Side-chain substitutions in a minibinder against a bacterial epimerase

The site on this bacterial epimerase poses two chemical problems at once. A helical patch rich in leucine, isoleucine and valine calls for nonpolar partners, while the neighboring loops present backbone groups, hydroxyls and charges that need hydrogen bonds if they are to give up water. All structures and binding outcomes described here come from computation, and none is a measurement.

Target sequence: MNLLIFGATGDTGRELVKQGLEQGHTVTGFSRHADELTQDYPAVQTVQGDVTDMTAVAKAVQGQDAVLSALGSSSLKRNPALVKGVENIVAAMEQHNVRRLVYQSSLGVGDSRDQVNFLVRYIIIPLVLRPAIQDHAEKEQIIQRSKLDWVIVRPAGLNDDAKTGEYKAGENIEFGARIARADVADFMLKQVSDDTYLKKTPGISY

Starting binder sequence: SEEELFKKFLAFLPRLKAAVDKKFAGPGATQLDATKFVLDQMAAFFKSHGVDATFFLEDAMNGVLDSDDDDYN

Predicted structure:
């Protein structure tokens, strides 16, 4: 399949590129630094651009079979550029009839607020993560209001452990505290063609 | 497990919030660094009351990590 990955130079984005190529997909990575990917992944196609540039986003989306997004921010502040980026992605996908969107959000967003442990819910989110949670909530709403065939993936706390292929996924289940970025990418790539979670917001963890 | 310790911890949280806001006000502050600071301050609080929170800190450090950001800092 022809896959377009936004946030392709981030840690989860690089796993999406790596595993997408290993699965025999044609992979295009989009980021402001996308040309850096070819050193590690010679077969990757790249679009160096900014998600706030609607023209660049629309050109990259045209002719793709599916879009995956690992866009995020490590900042303690709201990042309206990322929200605008998701608006552009959704608009471009609707304009060019590219229907499948697999979007990385986070546990703790929206109706998953009670599915994080007490430390995260009552300490870490209020003290550190509230702006990021608010950004993700806005991005989820933009996607959910769209006509796309979307899947919103809400991972638990990310780490850099090796891929296991063994994790739990679903709605309204109990989640552990962790998931490796490699296993997030494994799950997201499965959502490209699997309709199990179509227009749903599955959480994933160990 | 003491009710009095828990009440003291709840009273500590507003001071911890203020410390986070002051220390991480500048550009370049990250979620990971602020999370580590919060966990370190909690461990110190419990240690000063005779409670070892080492396991709690280690588990939390593994479960509260980076957002993916390659584009915007």
């Amino acid at each position: 399949m022809n896959l377009l990955i936004f946030g392709a130079t981030g840690d989860t984005g690089r796993e999406l590129v790596k595993q997408g190529l290993e699965q025999g997909h044609t992979v295009t990575g989009f980021s402001r630094h996308a040309d850096e990917l070819t050193q590690d992944y010679p077969a990757v196609q790249t679009v160096q651009g900014d998600v706030t540039d609607m023209t660049a986003v629309a050109k990259a989306v045209q002719g793709q079979d599916a879009v995956l997004s690992a866009l995020g921010s490590s900042s303690l502040k709201r990042n309206p550029a990322l929200v605008k980026g998701v608006e552009n992605i959704v608009a471009a996908m609707e304009q060019h009839n590219v229907r499948r969107l697999v979007y990385q959000s986070s546990l703790g967003v929206g109706d998953s607020r009670d599915q994080v442990n007490f430390l995260v819910r009552y300490i870490i989110i209020p003290l550190v993560l509230r702006p990021a949670i608010q950004d993700h909530a806005e991005k989820e709403q933009i996607i959910q209001r769209s006509k796309l065939d979307w899947v919103i993936v809400r991972p638990a706390g990310l780490n850099d452990d090796a891929k296991t292929g063994e994790y739990k996924a679903g709605e309204n289940i109990e989640f552990g505290a962790r998931i490796a970025r490699a296993d997030v990418a494994d799950f997201m790539l499965k959502q490209v063609s699997d309709d199990t979670y179509l227009k749903k917001t599955p959480g994933i963890s160990y | 497990s003491e009710e009095e310790l828990f009440k003291k911890f709840l009273a500590f949280l507003p001071r911890l919030k203020a410390a986070v806001d002051k220390k991480f006000a500048g550009p370049g502050a990250t979620q990971l660094d602020a999370t580590k600071f919060v966990l370190d301050q909690m461990a110190a609080f419990f240690k000063s009351h005779g409670v070892d929170a080492t396991f709690f800190l280690e588990d939390a450090m593994n479960g509260v990590l980076d957002s993916d950001d390659d584009d915007y800092n």

The 73-residue binder lays two helices against target L76, L119, I123, I124, L127 and V128, and extends an acidic tail toward target D11, R32, D50 and R181. Each mutant is made from, and compared with, the incumbent, the best design so far. Residues belong to the binder unless assigned to the target.

The first mutant, M61K, replaces a loop methionine that has no stable contact with the target. Set against the starting design, it is predicted to be a stronger binder, and it becomes the incumbent. The lysine has no stable contact either, but L39 now meets target I124 and N73 hydrogen-bonds to target S74. The benefit is presumably indirect, and the contacts do not establish its cause.

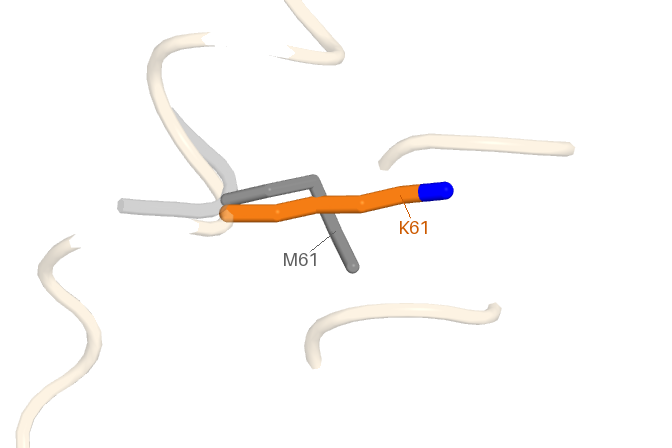
M61K, with no target residue near enough to draw; in close-ups the old side chain is gray, the new one orange and target residues blue. Here and below, any dashes link polar atoms that lie close in one sampled model; the text counts only contacts that most of the models share.

L65M alters a loop leucine that rests on target L129. The substitution leaves the predicted interaction essentially unchanged and is not kept. Methionine reaches target L107, V120 and A156 as well as L129, which suggests that either nonpolar side chain serves and that wider contact need not pay.

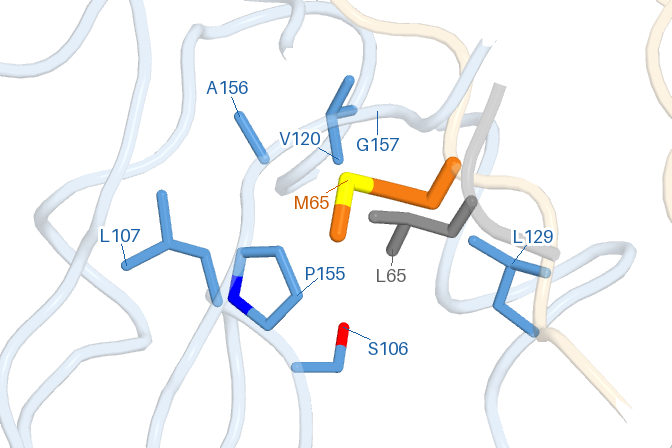
L65M with target S106, L107, V120, L129, P155, A156 and G157.

V38W enlarges a valine of the second helix that lies against target L127. Here predicted binding falls sharply, and the incumbent stands. The mutant cannot be placed reliably on the target, so its contacts are unknown. An indole is probably too bulky for a space that accommodates valine.

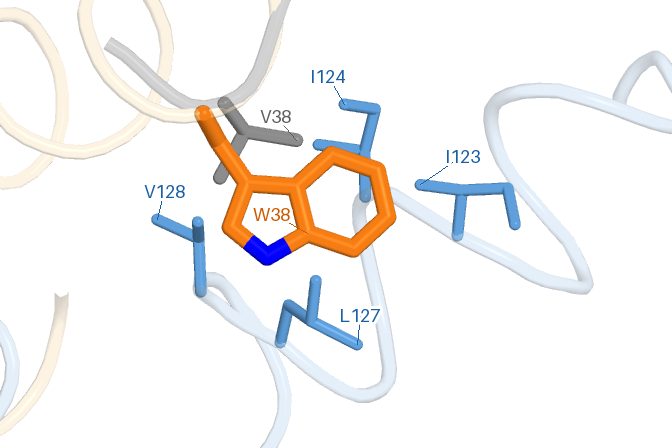
V38W, laid onto the earlier design's pose, with target I123, I124, L127 and V128.

The next change is L39D, at a leucine of the same helix touching target L119 and I124. The modelled hold on the target is much looser, and the mutant is discarded. Aspartate only grazes target I124, and the salt bridge from D59 to target R178 and the hydrogen bond from Y72 to target D50 disappear. A carboxylate likely pays to shed water beside these hydrocarbon side chains and gets nothing back.

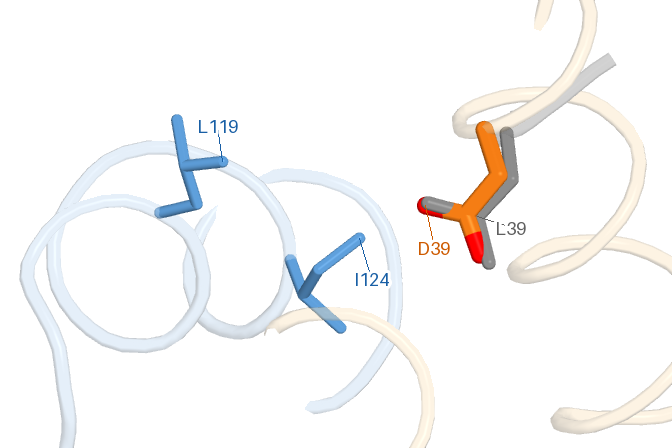
L39D with target L119 and I124.

F24L, M42L and S67N are made together. F24 contacts target L76, M42 contacts target L119 and I123, and S67 skims target G72, S73 and S74. This mutant is a far weaker predicted binder than the incumbent and is dropped. L24 retains its partner and N67 hydrogen-bonds to target S106, but L42 loses target L119 and L13 loses target I123. Thinner coverage of the nonpolar patch may be responsible, although no single substitution can be blamed.

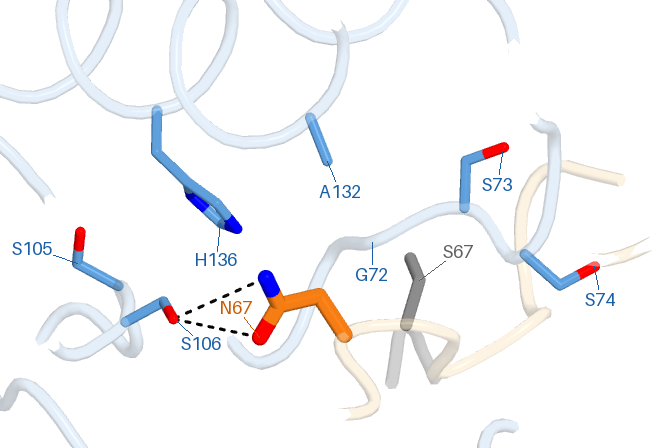
S67N with target G72, S73, S74, S105, S106, A132 and H136.

A60L extends a loop alanine in marginal contact with target L119. It weakens the computed interaction and is not retained. The leucine settles against target L119 and V120, while L39 loses target L119. The larger side chain may simply displace a useful contact from the helix.

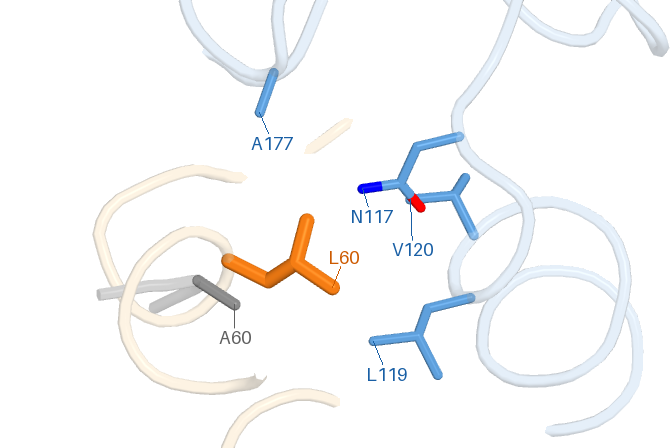
A60L with target N117, L119, V120 and A177.

D66T replaces a tail aspartate that forms a salt bridge with target R181. The substitution raises predicted binding, and this mutant becomes the incumbent. Threonine leans on target L158, the backbone of N62 hydrogen-bonds to target R178, and D70 hydrogen-bonds to target T9. The salt bridge is evidently dispensable, and an acid-rich tail may settle more readily here with one charge fewer.

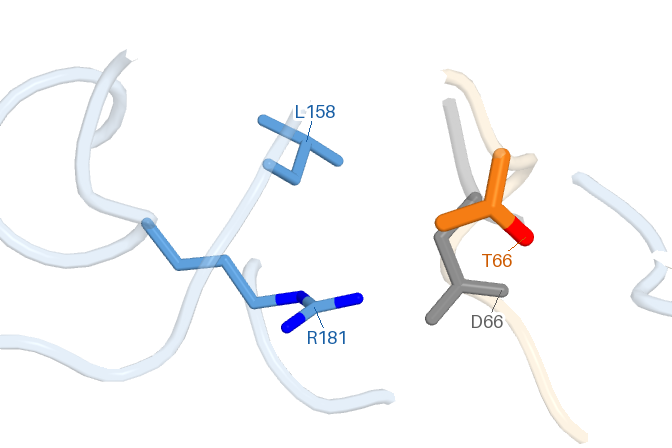
D66T with target L158 and R181.

In D70H, the change falls on the aspartate that touches and hydrogen-bonds to target T9. The predicted hold is neither tighter nor looser, so D70 stays. Histidine merely brushes target T9, D11 and G72, while D69 gains a hydrogen bond to the backbone of target D11. The tail seems able to trade one polar contact for another.

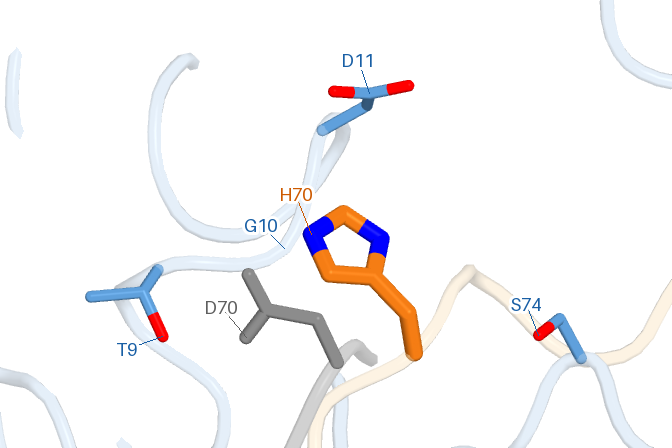
D70H with target T9, G10, D11 and S74.

A53V, F56N and T66D are combined next. A53 has no persistent target contact, F56 lies on target L119, and T66 on target L158. The mutant is predicted to bind about as well as the incumbent, which remains in place. The pose shifts, V53 stays off the target, and N56 just reaches target R178. D66 regains target R181 and hydrogen-bonds to target T12, but sits near the like charge of target D11. These effects may cancel, and the advantage of threonine may depend on its surroundings.

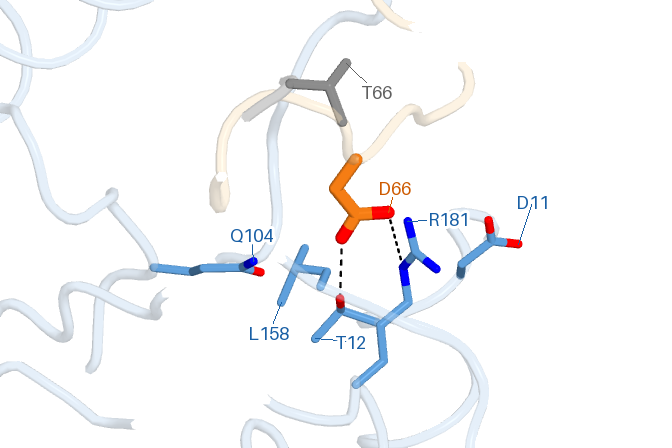
T66D, with the old binder laid onto the new pose, beside target D11, T12, Q104, L158 and R181.

Another mutant joins F9V, S67Y and D68L. F9 contacts target I123, and S67 touches target G72 and S73 and hydrogen-bonds to target H136. D68 hydrogen-bonds to target D11 and T12 and pairs with target R181, despite the nearby charge of D11. Together the substitutions greatly weaken the predicted interaction and are rejected. V9 has no lasting contact, Y67 lies against target R181, and L68 against target A132. Both a helix contact and a polar network are lost, and either could account for the decline.

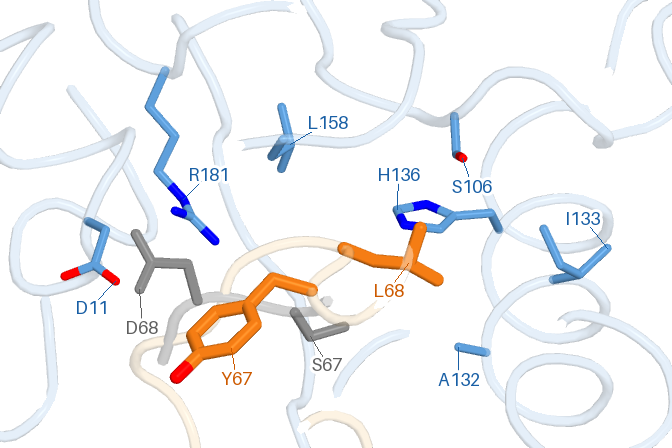
D68L and S67Y, with the old binder laid onto the new pose, beside target D11, S106, A132, I133, H136, L158 and R181.

Q31L replaces a glutamine of the second helix that hydrogen-bonds to the backbone of target S73, S74 and S75 and touches target L129. Here computed binding drops, and glutamine is kept. Leucine preserves the backbone-to-backbone bond with target S74 and adds contact with target S75, L76 and V128, but its side chain cannot hydrogen-bond. The extra nonpolar contact apparently does not replace glutamine's particular fit to this loop.

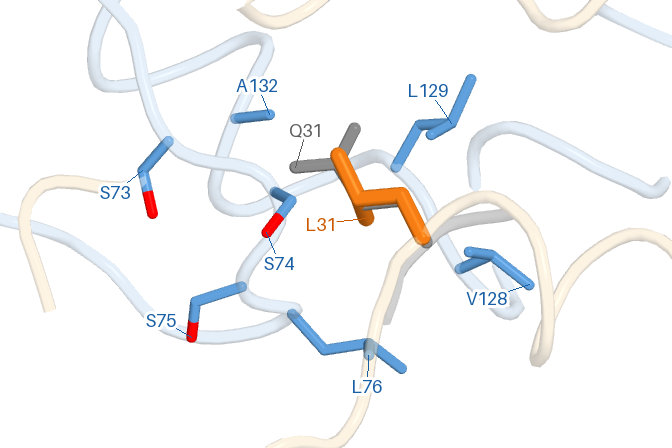
Q31L with target S73, S74, S75, L76, V128, L129 and A132.

F56N is then made alone, removing the aromatic ring that lies on target L119. The modelled hold is about the same, and the incumbent is unchanged. Asparagine makes no stable contact, and the pose shifts. V38 and L39 leave target I124, A60 takes it up, and the backbone of D59 hydrogen-bonds to target N117. This rearrangement may compensate for the missing ring.

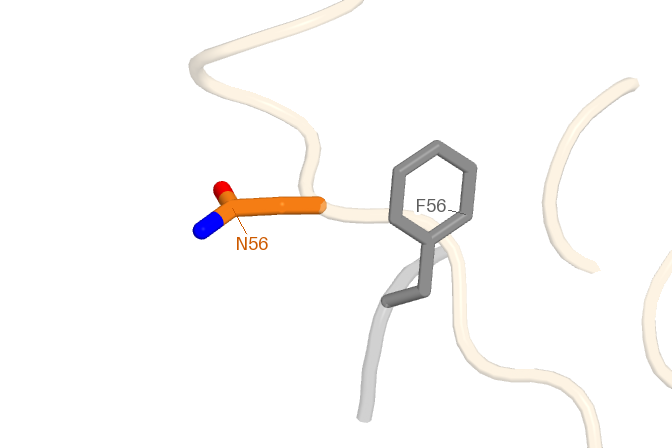
F56N, with the old binder laid onto the new pose and no target residue near enough to draw.

K17R, V64A and D69N follow as a group. K17 touches target L127 and hydrogen-bonds to its backbone, V64 shares a backbone hydrogen bond with target L158, and D69 lies against target L71 and G72. Relative to the incumbent, the mutant is a weaker predicted binder and is set aside. R17 keeps the contact but loses the hydrogen bond, A64 only skirts target G157 and L158, and N69 sits loosely near target G10, D11, G72 and S74. Small losses may add up, but their shares cannot be separated.

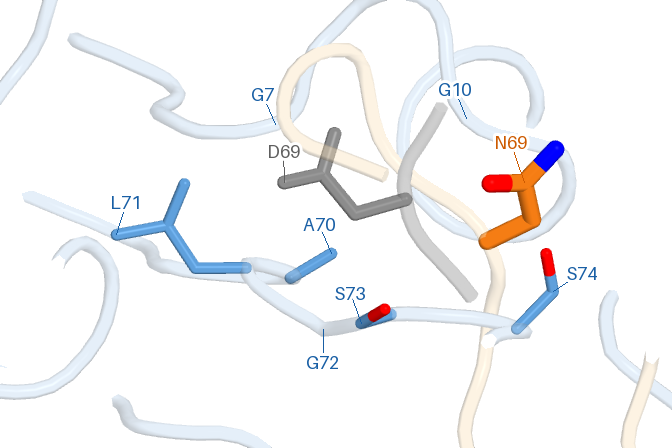
D69N with target G7, G10, A70, L71, G72, S73 and S74.

F56N, V64A and L65M are also tried together. In the incumbent, F56 meets target L119, V64 bonds to the backbone of target L158, and L65 touches target V120, L129, A156 and G157. The combination strengthens the predicted interaction and becomes the incumbent. In a shifted pose, N56 is clear of the target, the backbone of A64 hydrogen-bonds to target S106, and M65 rests on target L129. Q31 gains contact with target S75 and V128. F56N and L65M were each neutral alone, and V64A appeared in a losing group, so the gain may reflect a joint reseating of the loop.

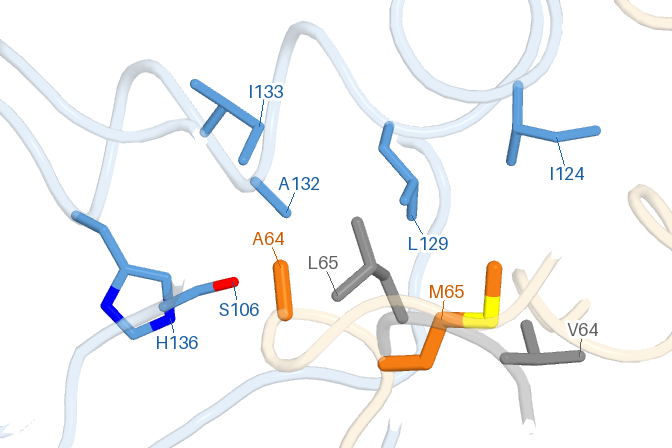
L65M and V64A, with the old binder laid onto the new pose, beside target S106, I124, L129, A132, I133 and H136.

Q31R lengthens the glutamine that hydrogen-bonds to the backbone of target S73, S74 and S75 and now touches target V128 and L129. The substitution lowers predicted binding and is not adopted. Arginine keeps these contacts and adds target L76 and A132, while K17 loses its hydrogen bond to target L127. The local contacts do not explain the result, though added bulk or partly buried charge could. Since leucine also fares worse, glutamine's size and neutral polarity may both matter.

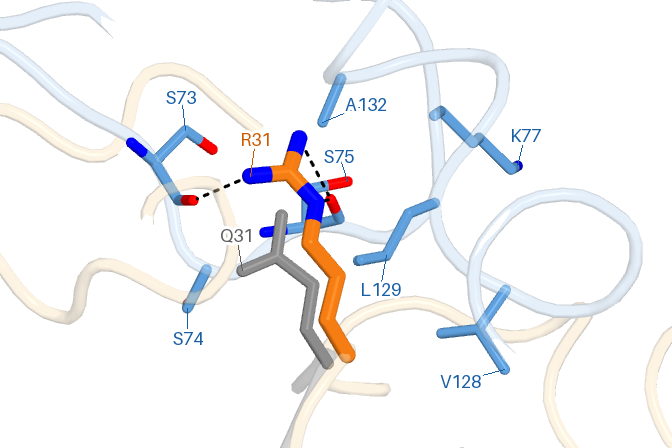
Q31R with target S73, S74, S75, K77, V128, L129 and A132.

The best design overall carries F56N, M61K, V64A, L65M and D66T. It is predicted to bind far better than the starting design, with a confidently modelled interface.

Final binder sequence: SEEELFKKFLAFLPRLKAAVDKKFAGPGATQLDATKFVLDQMAAFFKSHGVDATFNLEDAKNGAMTSDDDDYN

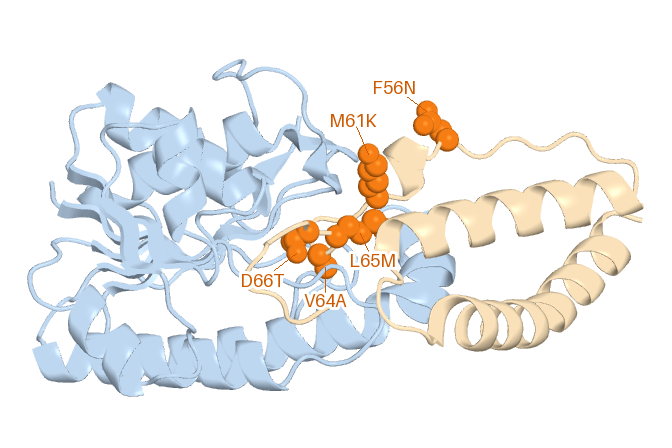
The whole final complex, with the target pale blue, the binder pale orange and side chains that differ from the start as orange spheres.

The predictions favor a close-fitting nonpolar face against target L119, I123, I124, L127 and V128, supplied by F9, L13, L16, A34, V38, L39 and M42, with F24 covering target L76. The clearest preferences are a small nonpolar side chain at binder position 38, a hydrophobic one at 39, a small one at 60, and glutamine at 31 to meet the backbone of the target's serine loop. Tryptophan at 38, aspartate at 39, leucine at 60, and leucine or arginine at 31 are all disfavored.

In the binder's loop and tail, the predictions favor lysine over methionine at 61, accept leucine or methionine at 65, and do not require an aromatic ring at 56 or a salt bridge at 66. N62, G63 and A64 hydrogen-bond to target S106, and the polar T66 and S67 to target S73 and D11. Y72, which is never varied, lies against target R32, A81 and L82 and hydrogen-bonds to target D50. Bulky replacements at 67 and 68 occur only in losing groups, so they warrant caution but are not individually implicated. Throughout, predicted binding appears to depend more on fit and on how the loop settles than on how much of the target a side chain reaches.